# Exploring a nanobody interface with an ArsR-type protein

Our target is a bacterial protein containing an ArsR-type helix-turn-helix domain. The site we are looking at is a largely hydrophobic helical surface, bordered by loops and a few charged side chains.

Here is the target: MTMVAGPPWDGLDKIIHVRARLGIVASLAARGAMSFGDLKETLEMSDGNLSVHVRTLEEAGYLEVTKEFVRRRPRTTMRLTTRGEQAFRDYVDCLESIVSPNNKR

And here is our starting binder, a nanobody of 126 residues: QVQLQESGGGLVQAGGSLRLSCAASGNIDDDDILGWYRQAPGKERELVASITAGGITIYADSVKGRFTISRDNAKNTVYLQMNSLKPEDTAVYYCAAIRLRPPGSKGFFSGRYQYWGQGTQVTVSS

Predicted complex (target, then binder):
Amino acid sequence: MTMVAGPPWDGLDKIIHVRARLGIVASLAARGAMSFGDLKETLEMSDGNLSVHVRTLEEAGYLEVTKEFVRRRPRTTMRLTTRGEQAFRDYVDCLESIVSPNNKR
Amino acid sequence: QVQLQESGGGLVQAGGSLRLSCAASGNIDDDDILGWYRQAPGKERELVASITAGGITIYADSVKGRFTISRDNAKNTVYLQMNSLKPEDTAVYYCAAIRLRPPGSKGFFSGRYQYWGQGTQVTVSS
């Protein structure tokens, strides 16, 4: 439905338009891959709250989680998928349309 | 319903700064998009800046780099810091809230409702 040419608010992605999930998506869009700890610190979220929203975004196909080893330490990183990047771009475009006073749809 | 109260307008010389505030009260929703609009005499109302609860901002091209919108979600208050003011910024500035509601369908944003403050005059003298 987010790609339908109907009213702009019909295209606003409900998964992204939640405060916590918008913060996660915007952070990853701006910074690229981030660890769980980095996201938690940046967004000032609890472990449990962050975990729930990361899972929701992963299940939607918007982010992926990878395990890496950096100097012998395990590191879990998150990154937007191509689908997630496009969904965020579409969200911003939809938002711009919603707030425009010259919207004549 | 939502009530919006602007403050901080006034007369300022070109190059100066002003900070507008808008206190939002009533049944504010996390999904509400807050923003500032302005209307100069004889012109159509235009977007100045908007902000989501998650912090995504949209600015009109004419104010980018000079104006900053911010939001305190705990106080349901939105701010507009206006720097490097120009005479063309002279207008009545309105605080606005946009609520998206599904018209009988849960899970989709459908239906668009707008709430407006009374406006505050900003006058930039040359």

We number each chain sequentially, without an antibody numbering scheme. Every structure and every change in binding here comes from computation, not measurement.

At the outset, the binder's CDR2 and neighboring framework cover target Leu22, Leu95 and Val99. CDR1 meets target His17, and CDR3 reaches target Trp9, Leu12, Lys14 and Ile98. We compare each design with the parent sequence, meaning the best one so far.

## L100E

The interaction made by the L100E variant is predicted to lose a great deal of strength against the parent sequence. Leu100, in CDR3, rests against target Trp9 and Ile98, whereas the glutamate variant cannot be placed reliably. Burying a charge between those hydrophobic groups is probably costly, and the leucine stays.

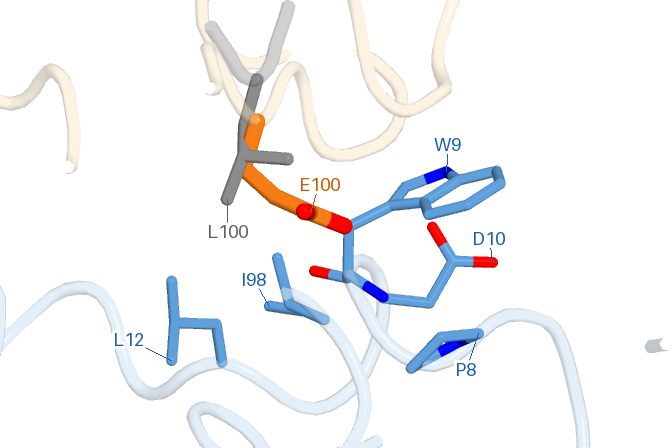
L100E is laid onto the earlier pose, with the old side chain gray, the new one orange, and target residues including Trp9, Leu12 and Ile98 blue. Here and below, any dashes link polar atoms that lie close in one sampled model; the description keeps to bonds found in a majority of the models.

## G54A and F108Y

For G54A with F108Y, the prediction is improved binding, and both enter the parent sequence. In CDR2, Gly54 only grazes target Arg19 and Leu22, while alanine settles against Leu22. Binder Asp30 and Ala53 also pick up target Arg19, though some contact with target Leu95 and Ile98 goes. Neither ring at CDR3 position 108 makes a lasting contact here. The added methyl is a tempting explanation, but we cannot separate the two mutations.

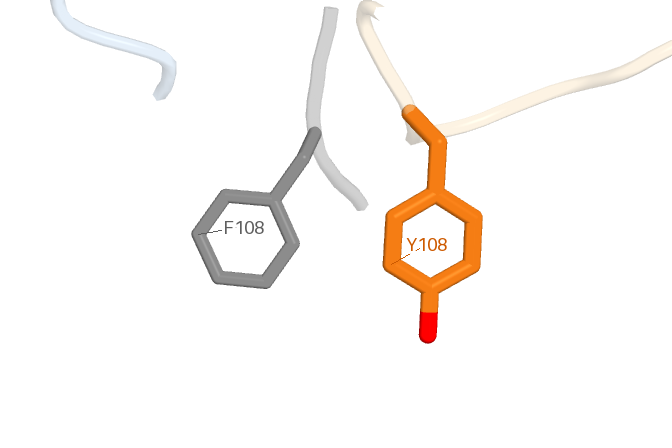
F108Y is shown with the old binder laid onto the new pose and no target residue close enough to draw.

## I56P

The computed effect of I56P on binding is strongly unfavorable. Ile56, in CDR2, lies against target Leu22 and Phe88, and with proline no trustworthy pose emerges. Proline offers less hydrophobic reach and constrains the backbone, and either could be responsible.

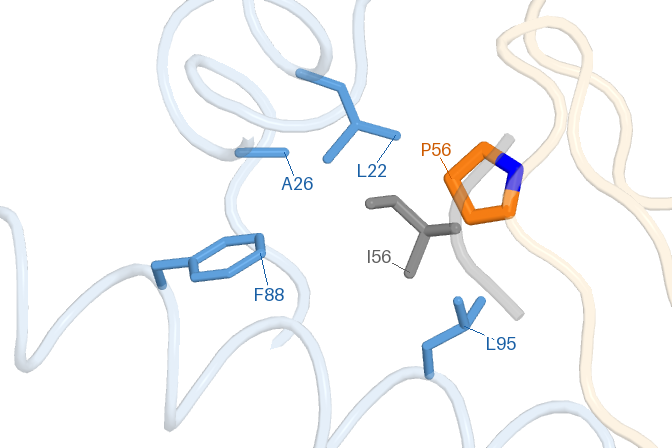
I56P appears beside target Leu22, Ala26, Phe88 and Leu95.

## A54G and R112V

As far as binding the target goes, A54G with R112V is predicted to be highly detrimental. Binder Ala54 touches target Leu22, while Arg112, in CDR3, leans on target Trp9 and hydrogen-bonds to the backbone of target Ile98. Shortening both may loosen two parts of the interface at once, but the new pose is too uncertain to tell.

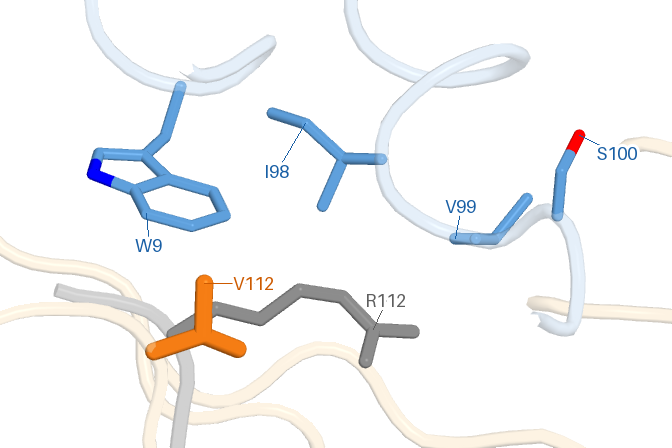
R112V is laid onto the earlier pose near target Trp9, Ile98 and Val99.

## F109Y

Once F109Y is introduced, the modelled interaction strengthens. This CDR3 ring keeps its contacts with target Leu12, Lys14 and His17, and the residue now hydrogen-bonds to the His17 backbone. Binder Leu100 also reaches target Leu12, and the Ile98 residues of the two chains meet again. Tyrosine plausibly suits this loop by adding a polar group while preserving the ring. We carry it forward.

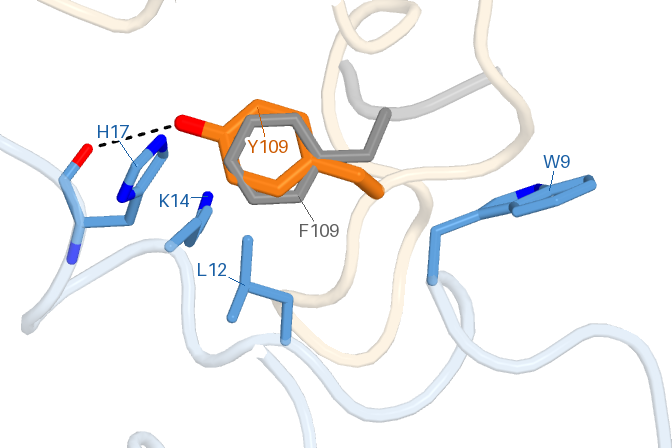
F109Y is shown with target Trp9, Leu12, Lys14 and His17.

## S110R

The S110R variant loses predicted strength against the parent sequence. Serine and arginine alike merely brush target Trp9 from this CDR3 position. Elsewhere, contacts form with target Arg19 and Lys14, while binder Tyr37 loses its packing against target Val99. These mixed changes do not clearly explain the decline.

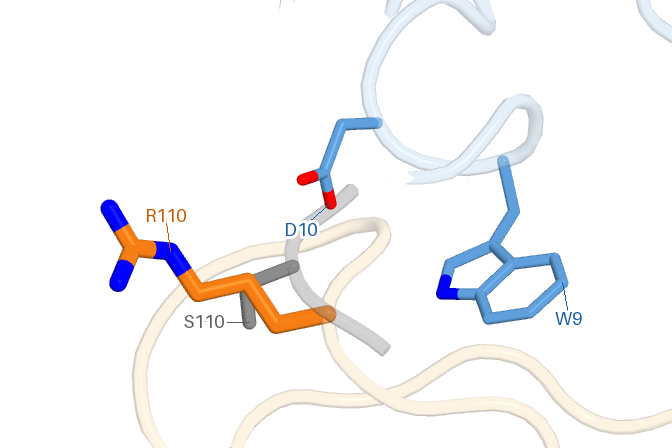
S110R appears near target Trp9 and Asp10.

## A53E and G107E

For A53E with G107E, the prediction is greatly weakened binding. In CDR2, Glu53 keeps alanine's contact with target Arg19 and adds a salt bridge. In CDR3, Glu107 gives up glycine's glancing contact with target Lys14. Meanwhile, binder Asp31 loses its backbone hydrogen bond to target His17, and binder Asn73 and Leu100 leave target Arg19 and Leu12, respectively. Whichever mutation is responsible, a new salt bridge does not guarantee a better interface.

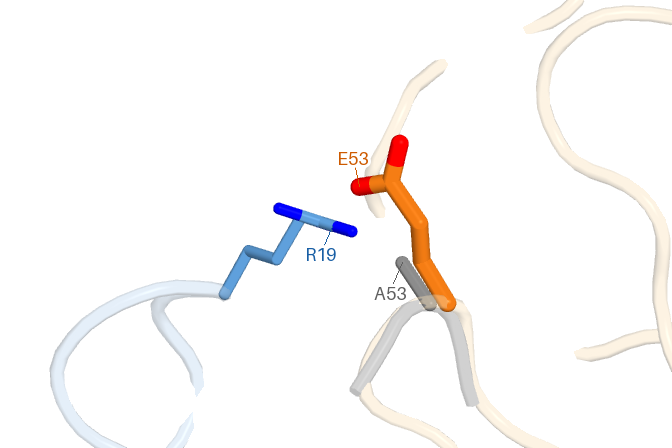
A53E is shown with target Arg19.

## T52W

The expected effect of T52W on binding is very unfavorable. Thr52, in CDR2, sits against target Leu22 and Leu95. Tryptophan keeps Leu22 but trades Leu95 for target His17. Binder Asp31 loses its hydrogen bond to that histidine, Ile33 loses contact with it too, and Ala53 leaves target Arg19. The large ring seems to crowd out its neighbors.

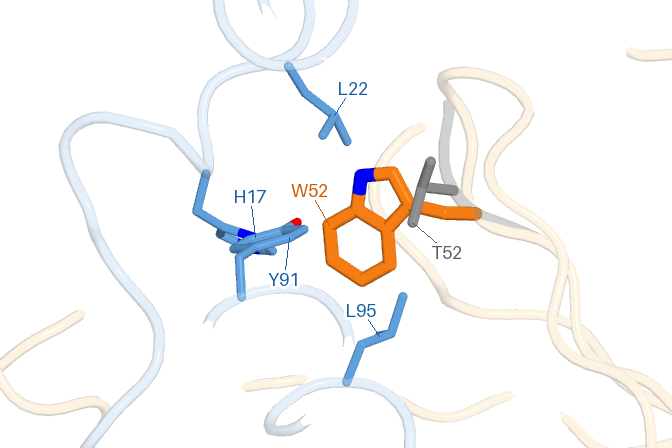
T52W appears among target His17, Leu22, Tyr91 and Leu95.

## Y108W and R112G

As far as predicted binding goes, Y108W with R112G is detrimental. In the current parent sequence, these CDR3 residues both touch the target: Tyr108 at Asp10 and Gly11, and Arg112 at Trp9. Neither replacement holds a stable contact, so either loss could matter.

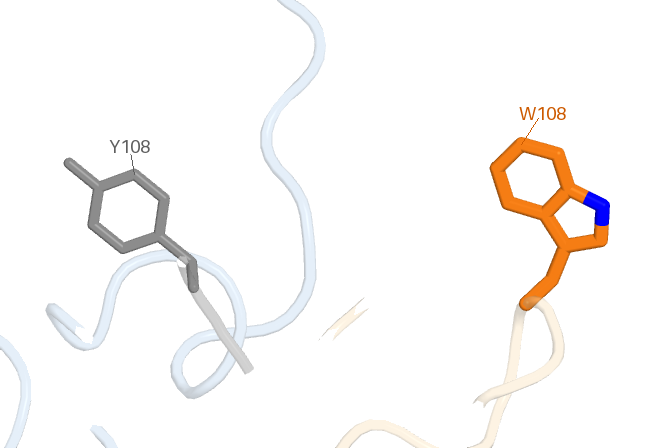
Y108W is shown with the old binder laid onto the new pose and no target residue within drawing range.

## Y109V

Once Y109V is introduced, the computed interaction weakens. The binder's tyrosine touches target Leu12, Lys14 and His17 and bonds to the His17 backbone. Valine maintains none of this, and binder Ile33 also loses that histidine. Valine is hydrophobic, but apparently too short to reach the loop.

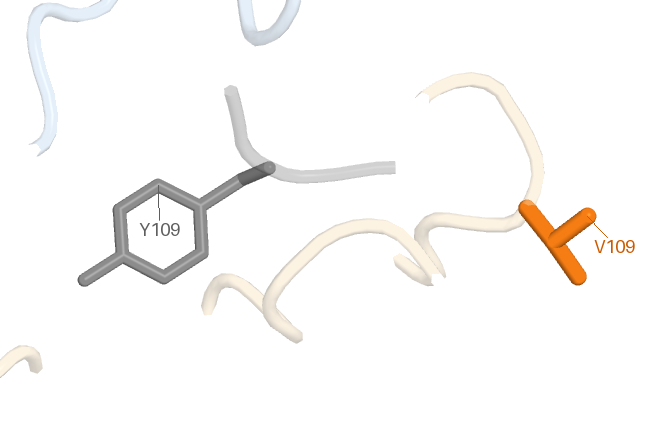
Y109V is shown with the old binder overlaid on the new pose and no target residue near enough to include.

## I98Y

The interaction made by the I98Y variant is expected to lose strength. The binder's Ile98, in CDR3, contacts both target Ile98 and Val99. Tyrosine keeps only Val99, and binder Tyr37 stops packing against that valine. A branched aliphatic side chain probably fits this spot better than a long, flat ring.

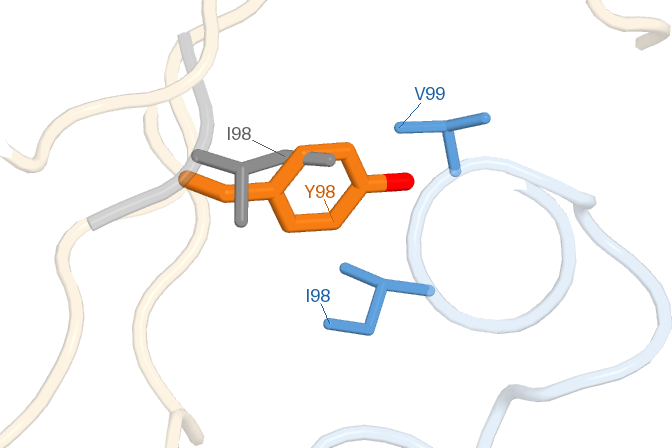
Binder mutation I98Y appears beside target Ile98 and Val99.

## R101I

For R101I, the prediction is improved binding, and it joins the parent sequence. Neither side chain at this CDR3 position consistently touches the target. Binder Gly107 gains a backbone hydrogen bond to target Lys14, while binder Tyr37 loses packing against target Val99 and Pro101. The mutation may act through the shape of the loop, although the contacts cannot establish that.

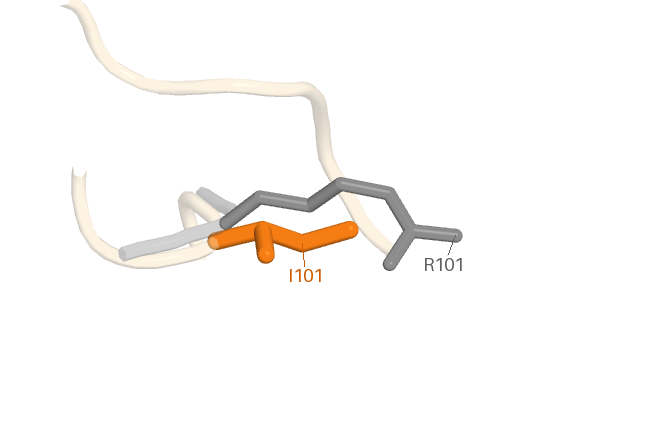
R101I is shown with no target residue close enough to draw.

## T52I and R112V

The modelled effect of T52I with R112V on binding is strongly unfavorable. Binder Ile52 keeps threonine's contacts with target Leu22 and Leu95 and adds Tyr91. Binder Val112 still touches target Trp9, but lacks arginine's hydrogen bonds to target Asn103 and the target Ile98 backbone. Binder Ile33, Ile58 and Asn73 lose contacts as well. The missing hydrogen bonds are a plausible cause, but neither mutation is tested alone.

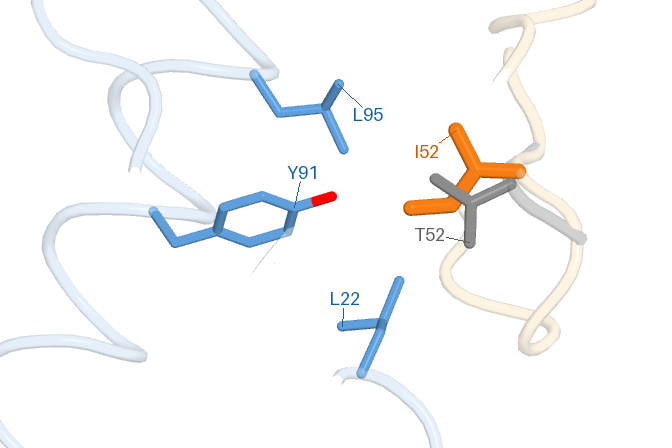
T52I appears with target Leu22, Tyr91 and Leu95.

## I33A and S50L

Where binding is concerned, I33A with S50L is predicted to be severely detrimental. Ile33, in CDR1, bridges target His17 and Leu95, and Ser50, in CDR2, sits against target Val99. The variant has no dependable pose. One mutation might leave a cavity and the other cause crowding, but we cannot divide the blame.

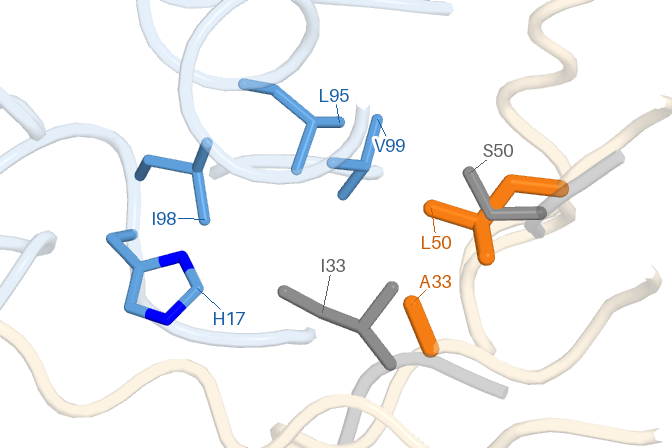
I33A and S50L are shown with target His17, Leu95, Ile98 and Val99.

## D31S and L100Y

Once D31S and L100Y are introduced, the predicted interaction weakens. In CDR1, Ser31 keeps the backbone hydrogen bond to target His17 but loses aspartate's bond to the target Arg19 backbone. Binder Tyr100 retains leucine's partners and adds hydrogen bonds to the backbone of target Trp9 and Asp10. Elsewhere, binder Ile56 and Ile98 each lose a hydrophobic partner, and Gly107 loses its bond to target Lys14. The new bonds apparently do not repay those losses.

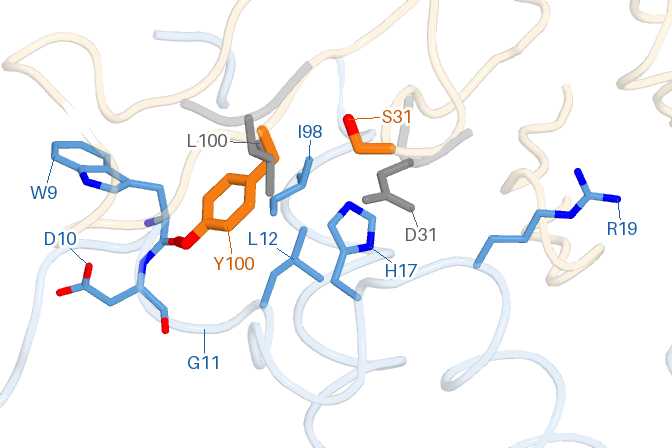
L100Y and D31S appear with target residues including Trp9, Asp10, His17 and Arg19.

## S50Y

The S50Y variant loses much of its computed strength against the parent sequence. Tyrosine keeps serine's contact with target Val99 and extends to target Leu95, which binder Thr52 then loses. This suggests there is little spare room here, a reading that also fits the design containing S50L.

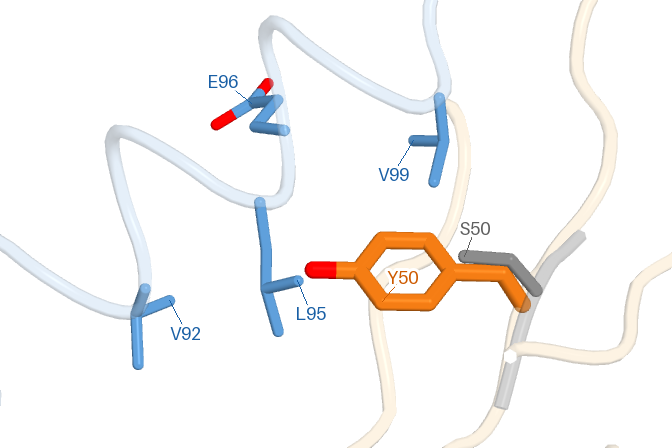
S50Y is shown with target Val92, Leu95, Glu96 and Val99.

## Y109S and Q114S

For Y109S with Q114S, both in CDR3, the prediction is much weaker binding. In the current parent sequence, Tyr109 lies against target Trp9, Leu12 and Lys14, and serine holds none of them. Position 114 has no persistent contact before or after. The pose shifts: binder Pro102 and Pro103 meet target Trp9, while Asp30 and Asp31 lose interactions with target Arg19 and His17. Losing the ring is the likelier cause, given Y109V, though Q114S may contribute.

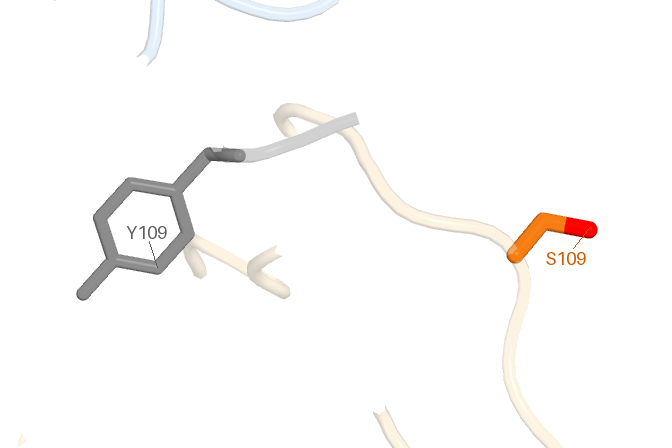
Y109S is shown with the old binder laid onto the new pose and no target residue near enough to draw.

## A53S

The predicted effect of A53S on binding is essentially null. Alanine and serine both rest against target Arg19, so this CDR2 position seems to tolerate a hydroxyl without profiting from it. The parent sequence keeps alanine.

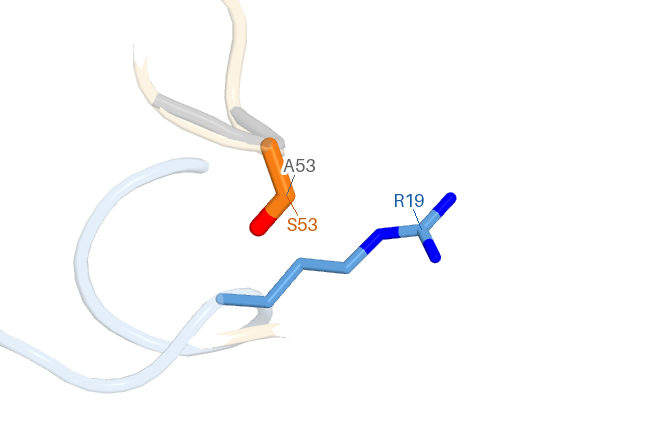
A53S appears beside target Arg19.

## G54A, R101I, F108Y and F109Y together

These four mutations give our best design. It is predicted to bind far better than the starting nanobody, with moderate confidence in the modelled interface.

Here is its sequence: QVQLQESGGGLVQAGGSLRLSCAASGNIDDDDILGWYRQAPGKERELVASITAAGITIYADSVKGRFTISRDNAKNTVYLQMNSLKPEDTAVYYCAAIRLIPPGSKGYYSGRYQYWGQGTQVTVSS

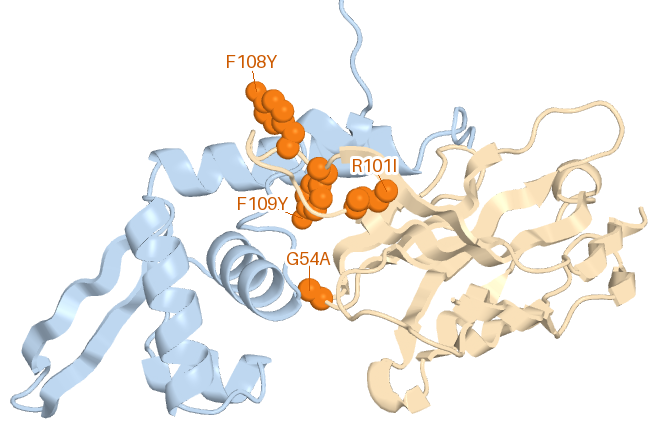
The whole complex shows the target in pale blue and the binder in pale orange, with the side chains from G54A, R101I, F108Y and F109Y as orange spheres.

So what does this target want? The predictions favor closely fitted aliphatic side chains over its hydrophobic surface. Binder Ile33, Ile56, Ile58, Ile98 and Leu100 together cover target Trp9, Leu22, Phe88, Leu95, Ile98 and Val99. Among them, small residues are favored at binder positions 50, 52, 53 and 54.

Around that core, the models favor an aromatic ring at binder position 109, preferably tyrosine, against the target loop carrying Leu12 and Lys14. They retain Asp30 and Asp31 beside target Arg19 and His17, and Arg112 bonding to target Ile98 and Asn103, although Asp30 is never varied and the other two change only alongside a second mutation. Isoleucine is favored over arginine at binder position 101, even without direct contact.

The predictions argue against an acid at binder position 100, proline at 56, large rings at 50, 52 or 98, and a short side chain at 109. They favor a new polar bond when the surrounding contacts survive its arrival.